Student: The target is Phosphatase YniC, from Eubacteriales.
Target sequence: MIKGAIFDVDGTLLDTMPIWTNSGANYLASLGIEAEPRLGDKLFAMTVDMGAEYLKANYGLPQSCREIAKGINGIVEGHYFNDADFKLGARELLDRMKSAKIPLAIATSTEKYCIEAAFDRLGYKDYFDVILTCGEVGASKSNPKIFFEAVAALGTPIEDTWLFEDGLYSIKTAKAEGFKIVGVYDKVSEADQEGIKQYADIYVKDLIEFTLI
Starting binder sequence: GLEEILQELEYYGADPFLSTEEVRFAGNQLFQFLMKNSPKLSPEQKQEIRSRIEKLPDDQLREVAMAVLEQFE

Modelled complex:
Amino acid sequence: MIKGAIFDVDGTLLDTMPIWTNSGANYLASLGIEAEPRLGDKLFAMTVDMGAEYLKANYGLPQSCREIAKGINGIVEGHYFNDADFKLGARELLDRMKSAKIPLAIATSTEKYCIEAAFDRLGYKDYFDVILTCGEVGASKSNPKIFFEAVAALGTPIEDTWLFEDGLYSIKTAKAEGFKIVGVYDKVSEADQEGIKQYADIYVKDLIEFTLI
Amino acid sequence: GLEEILQELEYYGADPFLSTEEVRFAGNQLFQFLMKNSPKLSPEQKQEIRSRIEKLPDDQLREVAMAVLEQFE
Repeated sequence: MIKGAIFDVDGTLLDTMPIWTNSGANYLASLGIEAEPRLGDKLFAMTVDMGAEYLKANYGLPQSCREIAKGINGIVEGHYFNDADFKLGARELLDRMKSAKIPLAIATSTEKYCIEAAFDRLGYKDYFDVILTCGEVGASKSNPKIFFEAVAALGTPIEDTWLFEDGLYSIKTAKAEGFKIVGVYDKVSEADQEGIKQYADIYVKDLIEFTLI
Repeated sequence: GLEEILQELEYYGADPFLSTEEVRFAGNQLFQFLMKNSPKLSPEQKQEIRSRIEKLPDDQLREVAMAVLEQFE
């Protein structure tokens, strides 16, 4: 029996991982500049500020690094406000859980105003009893704090609360604390799928495959 | 230092279920080290970095670490 559900957003409910991976290339495209091959791989280990320095130097951009970083963040933000959409089966799952009166939380590394804008546009913001961000709790998902705050807000026992996640790091954190795990495939995490299957109680390629509700 | 960064990479590289987020973190640590220290490294030290990265067992970590190193060569 599922008494509560905690959802990651990017790569779990919303098909937004490409937005993050392609943000540098999309910023360059907004300037009419074609990105080099595999730019996302080169920026992978960089912060946004480091990536802005890379783009300025390697594309001869006249903008300051601060303007470039703001531009990259604006590209990402724009997608949440305008066109970020559900992954396959996510909308239907949220509808079924709401009908079953299962309390719902979001636990995300993304800024709250972006998440709220996306779900408000999609018509699902009021489905969630609580929306928690890593910024608000002051810890990344390597720390179980966000998940503990979620269950406190939901009022559900950990062992009957299910975390829906595409990220192996978050899955390892929550599983260690006794949460039930639904591991959700996302292409950006292709390298992690064996680990996700190892730790998850249920593994799905998309949320249509989830049948416990 | 150099040895500490290389040992950290090798520590992460030994995990059979190393996550993509851990790879990103390790890559960022190497990037910051090289950004600060690359002009001061001898050719022998740069070759040692390359050699130890090439021996990392995790494919994703090896690819990311090599891509970081190549930005400073």

Tutor: Every structure and every effect on binding discussed here is computed, taken from how a structure prediction model scores the interface, and none of it has been measured.

Student: Trial 1 is F31→W's smaller relative, F31→Y. F31 sits on the binder's second helix and packs against the target's M46 and M50. What does the added hydroxyl do?

Tutor: Very little: the variant ranks about the same as the starting design, which stays the incumbent. Y31 packs on the same two methionines. Both side chains are aromatic and close in size, which probably explains the tie.

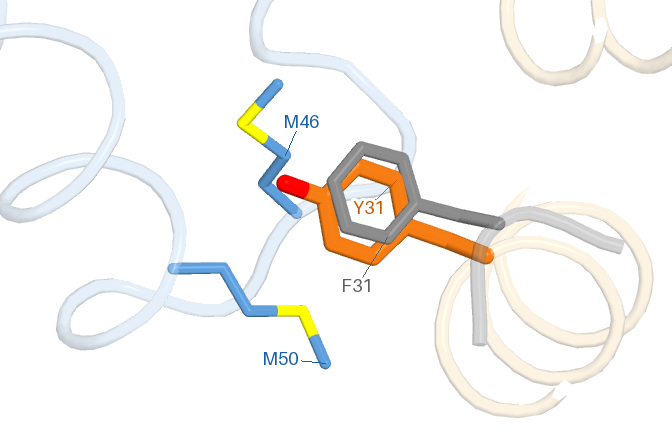
Close-up of F31→Y, with the old side chain in gray, the new one in orange and the target's M46 and M50 in blue. Each close-up shows one of several predicted models, with close polar atoms joined by dashes; only those that persist from model to model count as bonds in the text.

Student: Trial 2 joins F17→T/T20→H/Q71→T. In the loop before helix 2, F17 packs on the target's E194, G195, Q198 and Y199, and its backbone hydrogen-bonds to K172. T20, on helix 2, packs on F44 and hydrogen-bonds to D192 through both backbone and side chain. Q71, on helix 4, reaches the backbone of K42 with its side chain.

Tutor: This one ranks worse, so the starting design remains the incumbent. The model doesn't place the variant confidently, so its new contacts can't be read. Threonine is much smaller than phenylalanine, and lost packing at 17 may contribute, but three changes together leave no single culprit.

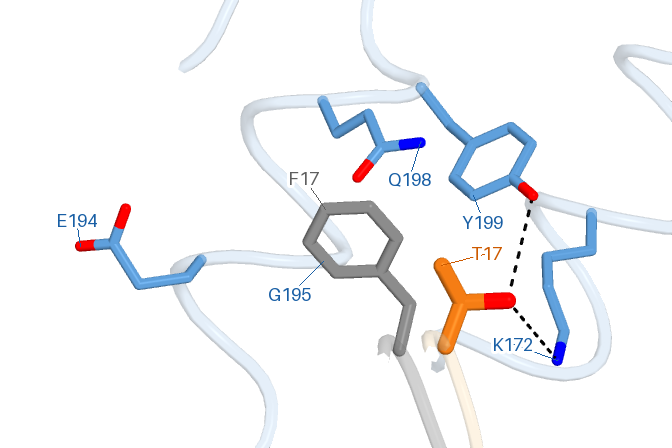
Close-up of F17→T beside the target's K172, E194, G195, Q198 and Y199.

Student: Trial 3 is F17→L/N28→E. F17 has the contacts just described, and N28, on helix 2, hydrogen-bonds to the backbone of the target's A45 with its side chain. Leucine at least stays greasy.

Tutor: The pair ranks worse than the incumbent, which is kept. Again the predicted placement is too uncertain to interpret. N28→E swaps a neutral polar group for a negative charge, which may not suit that spot, but the trial can't separate it from F17→L.

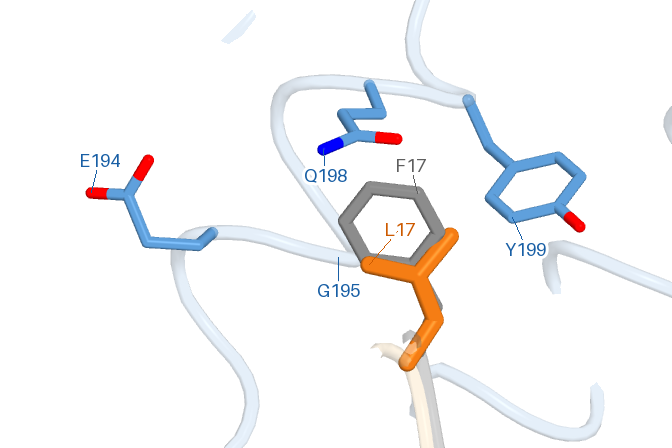
Close-up of F17→L with the target's E194, G195, Q198 and Y199.

Student: Trial 4 is S19→A/E21→K/Q71→R. S19, in the loop, packs on the target's L168 and Y169; E21, on helix 2, also packs on Y169; Q71 still holds the backbone of K42.

Tutor: It ranks far worse, and the incumbent is unchanged. No trustworthy contacts are available for the variant. One plausible contributor is R71, which brings positive charge to the neighborhood of the target's positive K42. How much the other two substitutions matter is unknown.

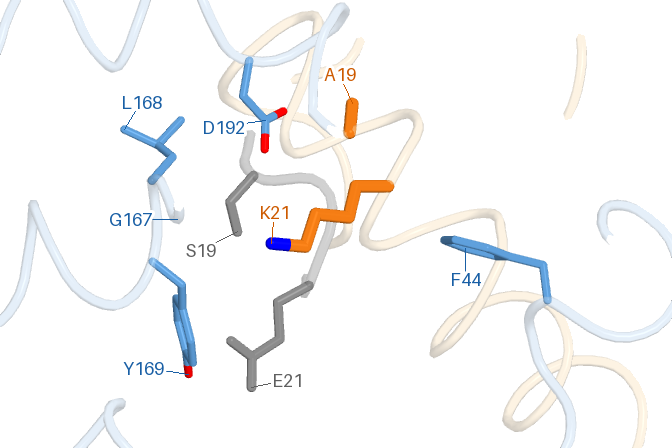
Close-up of S19→A and E21→K, the variant laid onto the earlier design's pose, with the target's F44, G167, L168, Y169 and D192.

Student: Trial 5 is T20→I/A67→D/Q71→I. T20 gives up a side chain that hydrogen-bonds to D192, and Q71 one that bonds to K42's backbone. A67, on helix 4, has no steady contact with the target.

Tutor: The trio ranks far better and becomes the incumbent, so I20, D67 and I71 are carried forward. I20 packs on the target's F44 and A45 while its backbone keeps the bond to D192. D67 forms a salt bridge with K42 and packs on Y54, and I71 packs on E53 and Y54. The likely gain is greasy contact plus a new charge pair, though the three can't be credited separately.

Student: Does the rest of the interface stay put?

Tutor: No, the binder shifts in the model. N28 loses its bond to A45's backbone, R24 trades F44 for A45 and M46, and E21 now lies near D192, a like charge.

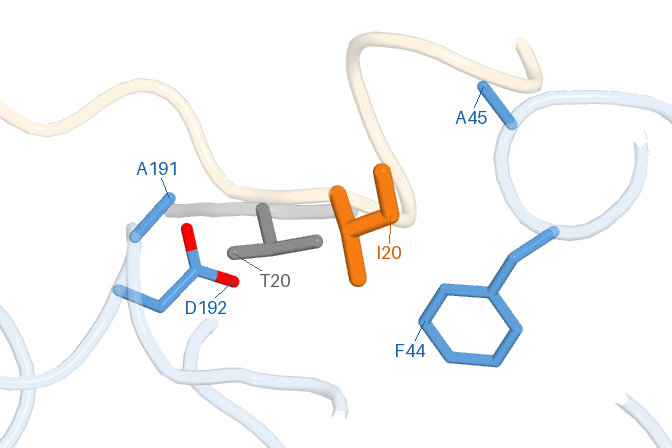
Close-up of T20→I with the target's F44, A45, A191 and D192.

Student: Trial 6 is a single substitution, Q60→R. Q60 is on helix 4 and only grazes the target's A191 and D192.

Tutor: This ranks better, and R60 joins the incumbent. The arginine packs on A191 and forms a salt bridge with D192. Because nothing else changes, the predicted gain belongs to this substitution, and pairing a positive side chain with the target's negative one is the natural explanation.

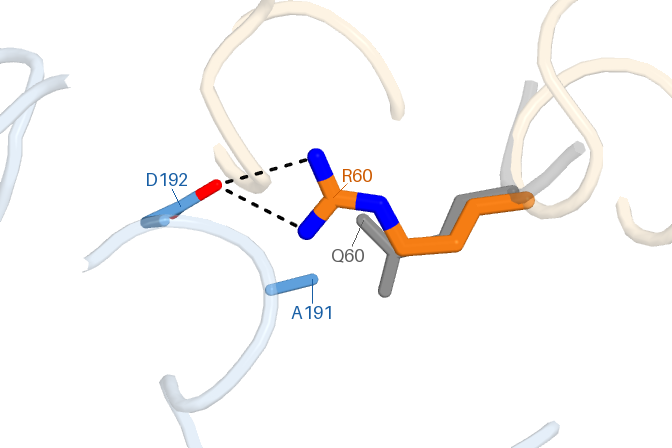
Close-up of Q60→R with the target's A191 and D192.

Student: Trial 7 is S19→K/N28→T/F31→W. S19 packs on the target's L168 and Y169. Since the shift, N28 packs on T47 and M50, and F31 on M50 and E53.

Tutor: It ranks far worse, so the incumbent holds. The variant's placement isn't confident, and the contacts can't tell us why it fails. Lysine is longer than serine and charged, and tryptophan is bulkier than phenylalanine, so crowding is a possibility at either site.

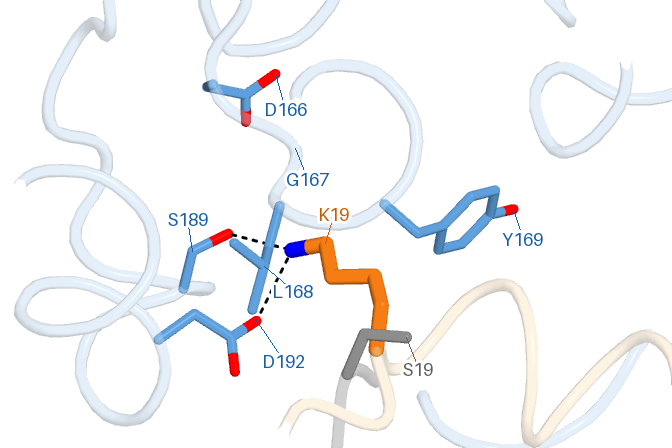
Close-up of S19→K with the target's D166, G167, L168, Y169, S189 and D192.

Student: Trial 8 is I20→M/E21→W. I20 packs on F44 and A45, with its backbone bonded to D192. E21 packs on Y169 and sits near D192's like charge, so losing that glutamate might seem helpful.

Tutor: The pair nevertheless ranks far worse, and the incumbent stays. M20 keeps all of I20's listed contacts, and W21 packs on the target's S142 as well as Y169. On paper nothing is lost, so the contacts don't explain the drop.

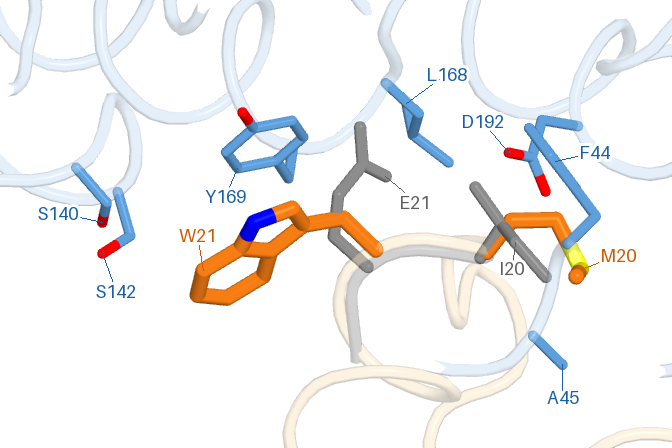
Close-up of I20→M and E21→W with the target's F44, A45, S140, S142, L168, Y169 and D192.

Student: Trial 9 is F17→L/E70→N, which brings leucine back to position 17 in a different background. F17 now packs on E194, G195 and Q198, and its backbone bonds to K172. E70, on helix 4, has no steady target contact.

Tutor: It ranks better, so L17 and N70 are carried forward. L17 keeps the backbone bond to K172 but loses the steady packing, and N70 touches nothing steadily. Fewer contacts and a better rank don't fit together neatly, so the reason stays open, as does each substitution's share.

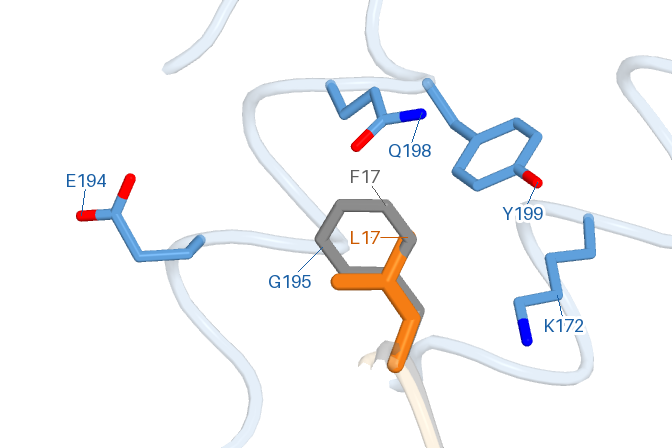
Close-up of F17→L with the target's K172, E194, G195, Q198 and Y199.

Student: Trial 10 is S19→R/N28→I. S19 still rests on L168 and Y169, and N28 on T47 and M50. Isoleucine might like a methionine neighbor.

Tutor: In the predictions it ranks far worse, and the incumbent is kept. There's no reliable view of the new contacts. Arginine is far larger than serine and carries a charge, which may be hard to fit there, but N28→I could be at fault too.

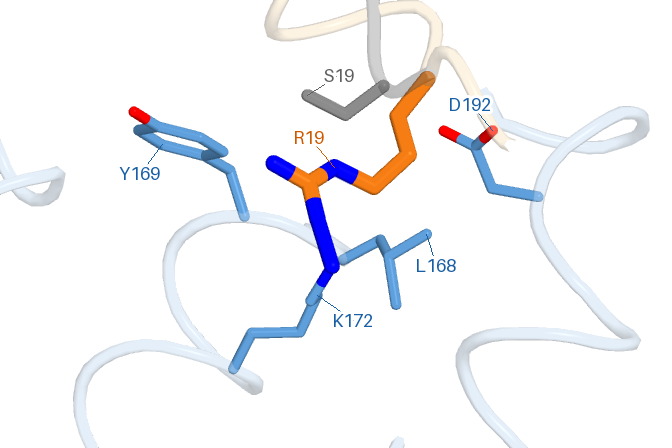
Close-up of S19→R with the target's L168, Y169, K172 and D192.

Student: Trial 11 changes position 21 alone: E21→Y. The glutamate packs on Y169 with D192's like charge nearby.

Tutor: Tyrosine ranks worse, and E21 stays in the incumbent. Y21 still packs on Y169 and even gains a hydrogen bond to the target's S140. The contacts alone would suggest an improvement, so they don't account for the result. Since this is a single substitution, though, the predicted preference for glutamate over tyrosine is clear.

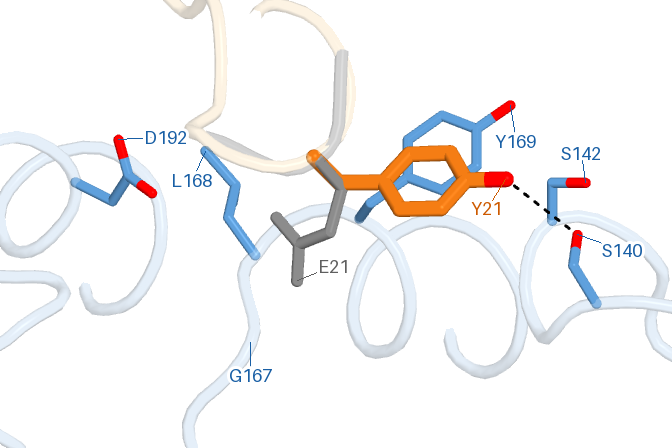
Close-up of E21→Y with the target's S140, S142, G167, L168, Y169 and D192.

Student: Trial 12 is N28→M/M35→L/E63→F. N28 packs on T47 and M50; M35, on helix 2, packs on E53; E63, on helix 4, makes salt bridges with the target's R38 and K42.

Tutor: That combination ranks far worse, leaving the incumbent in place. The predicted placement is unreliable, but phenylalanine has no charge with which to pair R38 and K42, so E63→F is a reasonable suspect. The trial doesn't prove it.

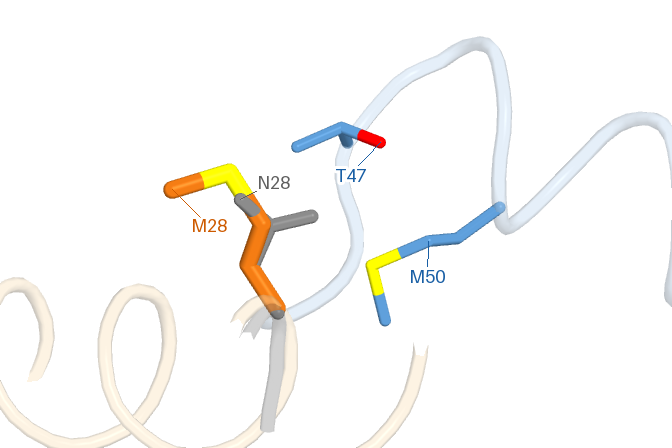
Close-up of N28→M with the target's T47 and M50.

Student: Trial 13 is E22→S/F31→W/R60→G. E22, on helix 2, packs on Y169 and forms a salt bridge with K172. F31 packs on D49, M50 and E53, and R60 pairs with D192.

Tutor: It ranks far worse, and the incumbent survives. S22 and G60 have no steady target contact, so two salt bridges vanish, the likeliest reason for the fall. W31 packs on M46 and M50 instead. The neighbors also rearrange: R24 loses A45 and M46, while I20 gives up A45 for V188 and D192.

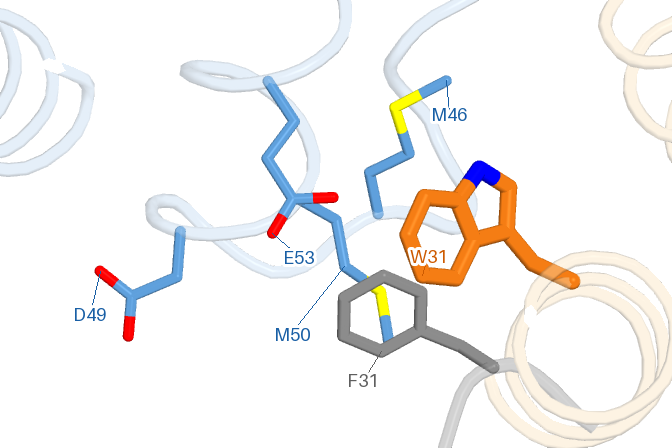
Close-up of F31→W with the target's M46, D49, M50 and E53.

Student: Trial 14 is E21→K/F31→Y/D67→G. E21 packs on Y169 near D192, F31 packs on D49, M50 and E53, and D67 pairs with K42 and packs on Y54.

Tutor: This ranks far worse, with no change of incumbent. The new contacts can't be trusted, but glycine has no side chain to pair with K42, so losing that charge pair probably hurts. F31→Y made no difference alone in the starting design, though that needn't hold here.

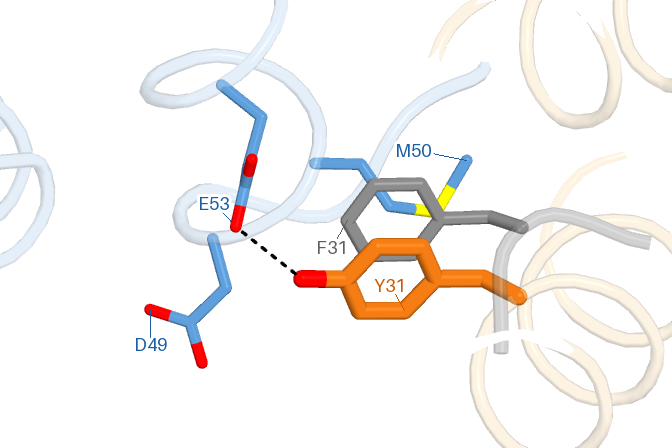
Close-up of F31→Y with the target's D49, M50 and E53.

Student: Trial 15 is I20→E on its own. I20 packs on F44 and A45, and its backbone bonds to D192.

Tutor: Glutamate ranks worse, so I20 stays. E20 keeps the backbone bond and the contact with F44, but loses A45 and places a negative charge near the negative D192. Repulsion and reduced greasy packing are the likely reasons.

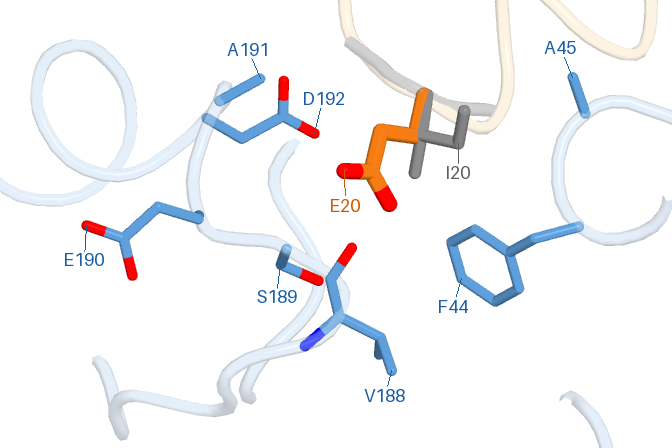
Close-up of I20→E with the target's F44, A45, V188, S189, E190, A191 and D192.

Student: Trial 16 is L18→H, in the loop. L18 hardly meets the target, just grazing D192.

Tutor: Even so, it ranks far worse, and the incumbent keeps L18. H18 grazes D192 in the same way, but the neighboring L17 loses its backbone bond to K172. That loss may contribute, though it seems a small cause for so large a drop.

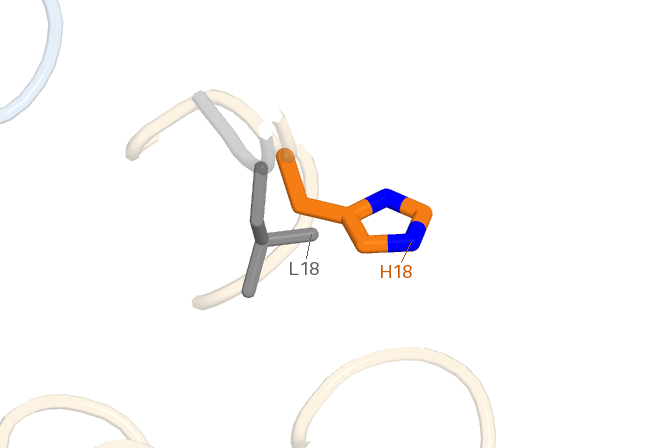
Close-up of L18→H, with no target residue close enough to be drawn.

Student: Which design stands at the end?

Tutor: The one carrying F17→L/T20→I/Q60→R/A67→D/E70→N/Q71→I, which ranks far better than the start in the predictions.
Final binder sequence: GLEEILQELEYYGADPLLSIEEVRFAGNQLFQFLMKNSPKLSPEQKQEIRSRIEKLPDDRLREVAMDVLNIFE

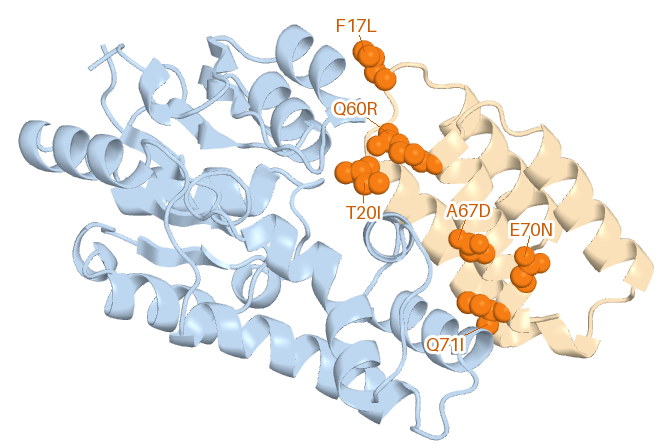
The whole final complex, with the target in pale blue, the binder in pale orange and the side chains that differ from the start as orange spheres.

Student: So what does this target want from a binder?

Tutor: The predictions favor charges that answer the target's own. The clearest case is R60 facing D192, a gain seen in isolation. Negative side chains at 22, 63 and 67 pair with K172, with R38 and K42, and with K42 again; combinations that remove them rank far worse, though never alone.

Student: And the greasy positions?

Tutor: Position 20 favors an apolar side chain against F44 and A45, and glutamate there ranks worse by itself. Isoleucine at 71, beside E53 and Y54, arrives in a successful trio, while threonine and arginine appear only in losing sets. Position 31 favors an aromatic ring: phenylalanine and tyrosine tie in the starting design, and tryptophan appears only in losing combinations.

Student: What should be left alone?

Tutor: Keep E21, since tyrosine loses alone and lysine and tryptophan lose in company, for reasons the contacts don't show. Keep L18 too, despite its slight contact. S19 and N28 look sensitive, as every set that changes them loses, but neither is tested alone. Leucine at 17 is acceptable in the later background, with its benefit unproven. Above all, avoid placing negative charge beside D192 without good reason, and don't judge a substitution by its contact list alone.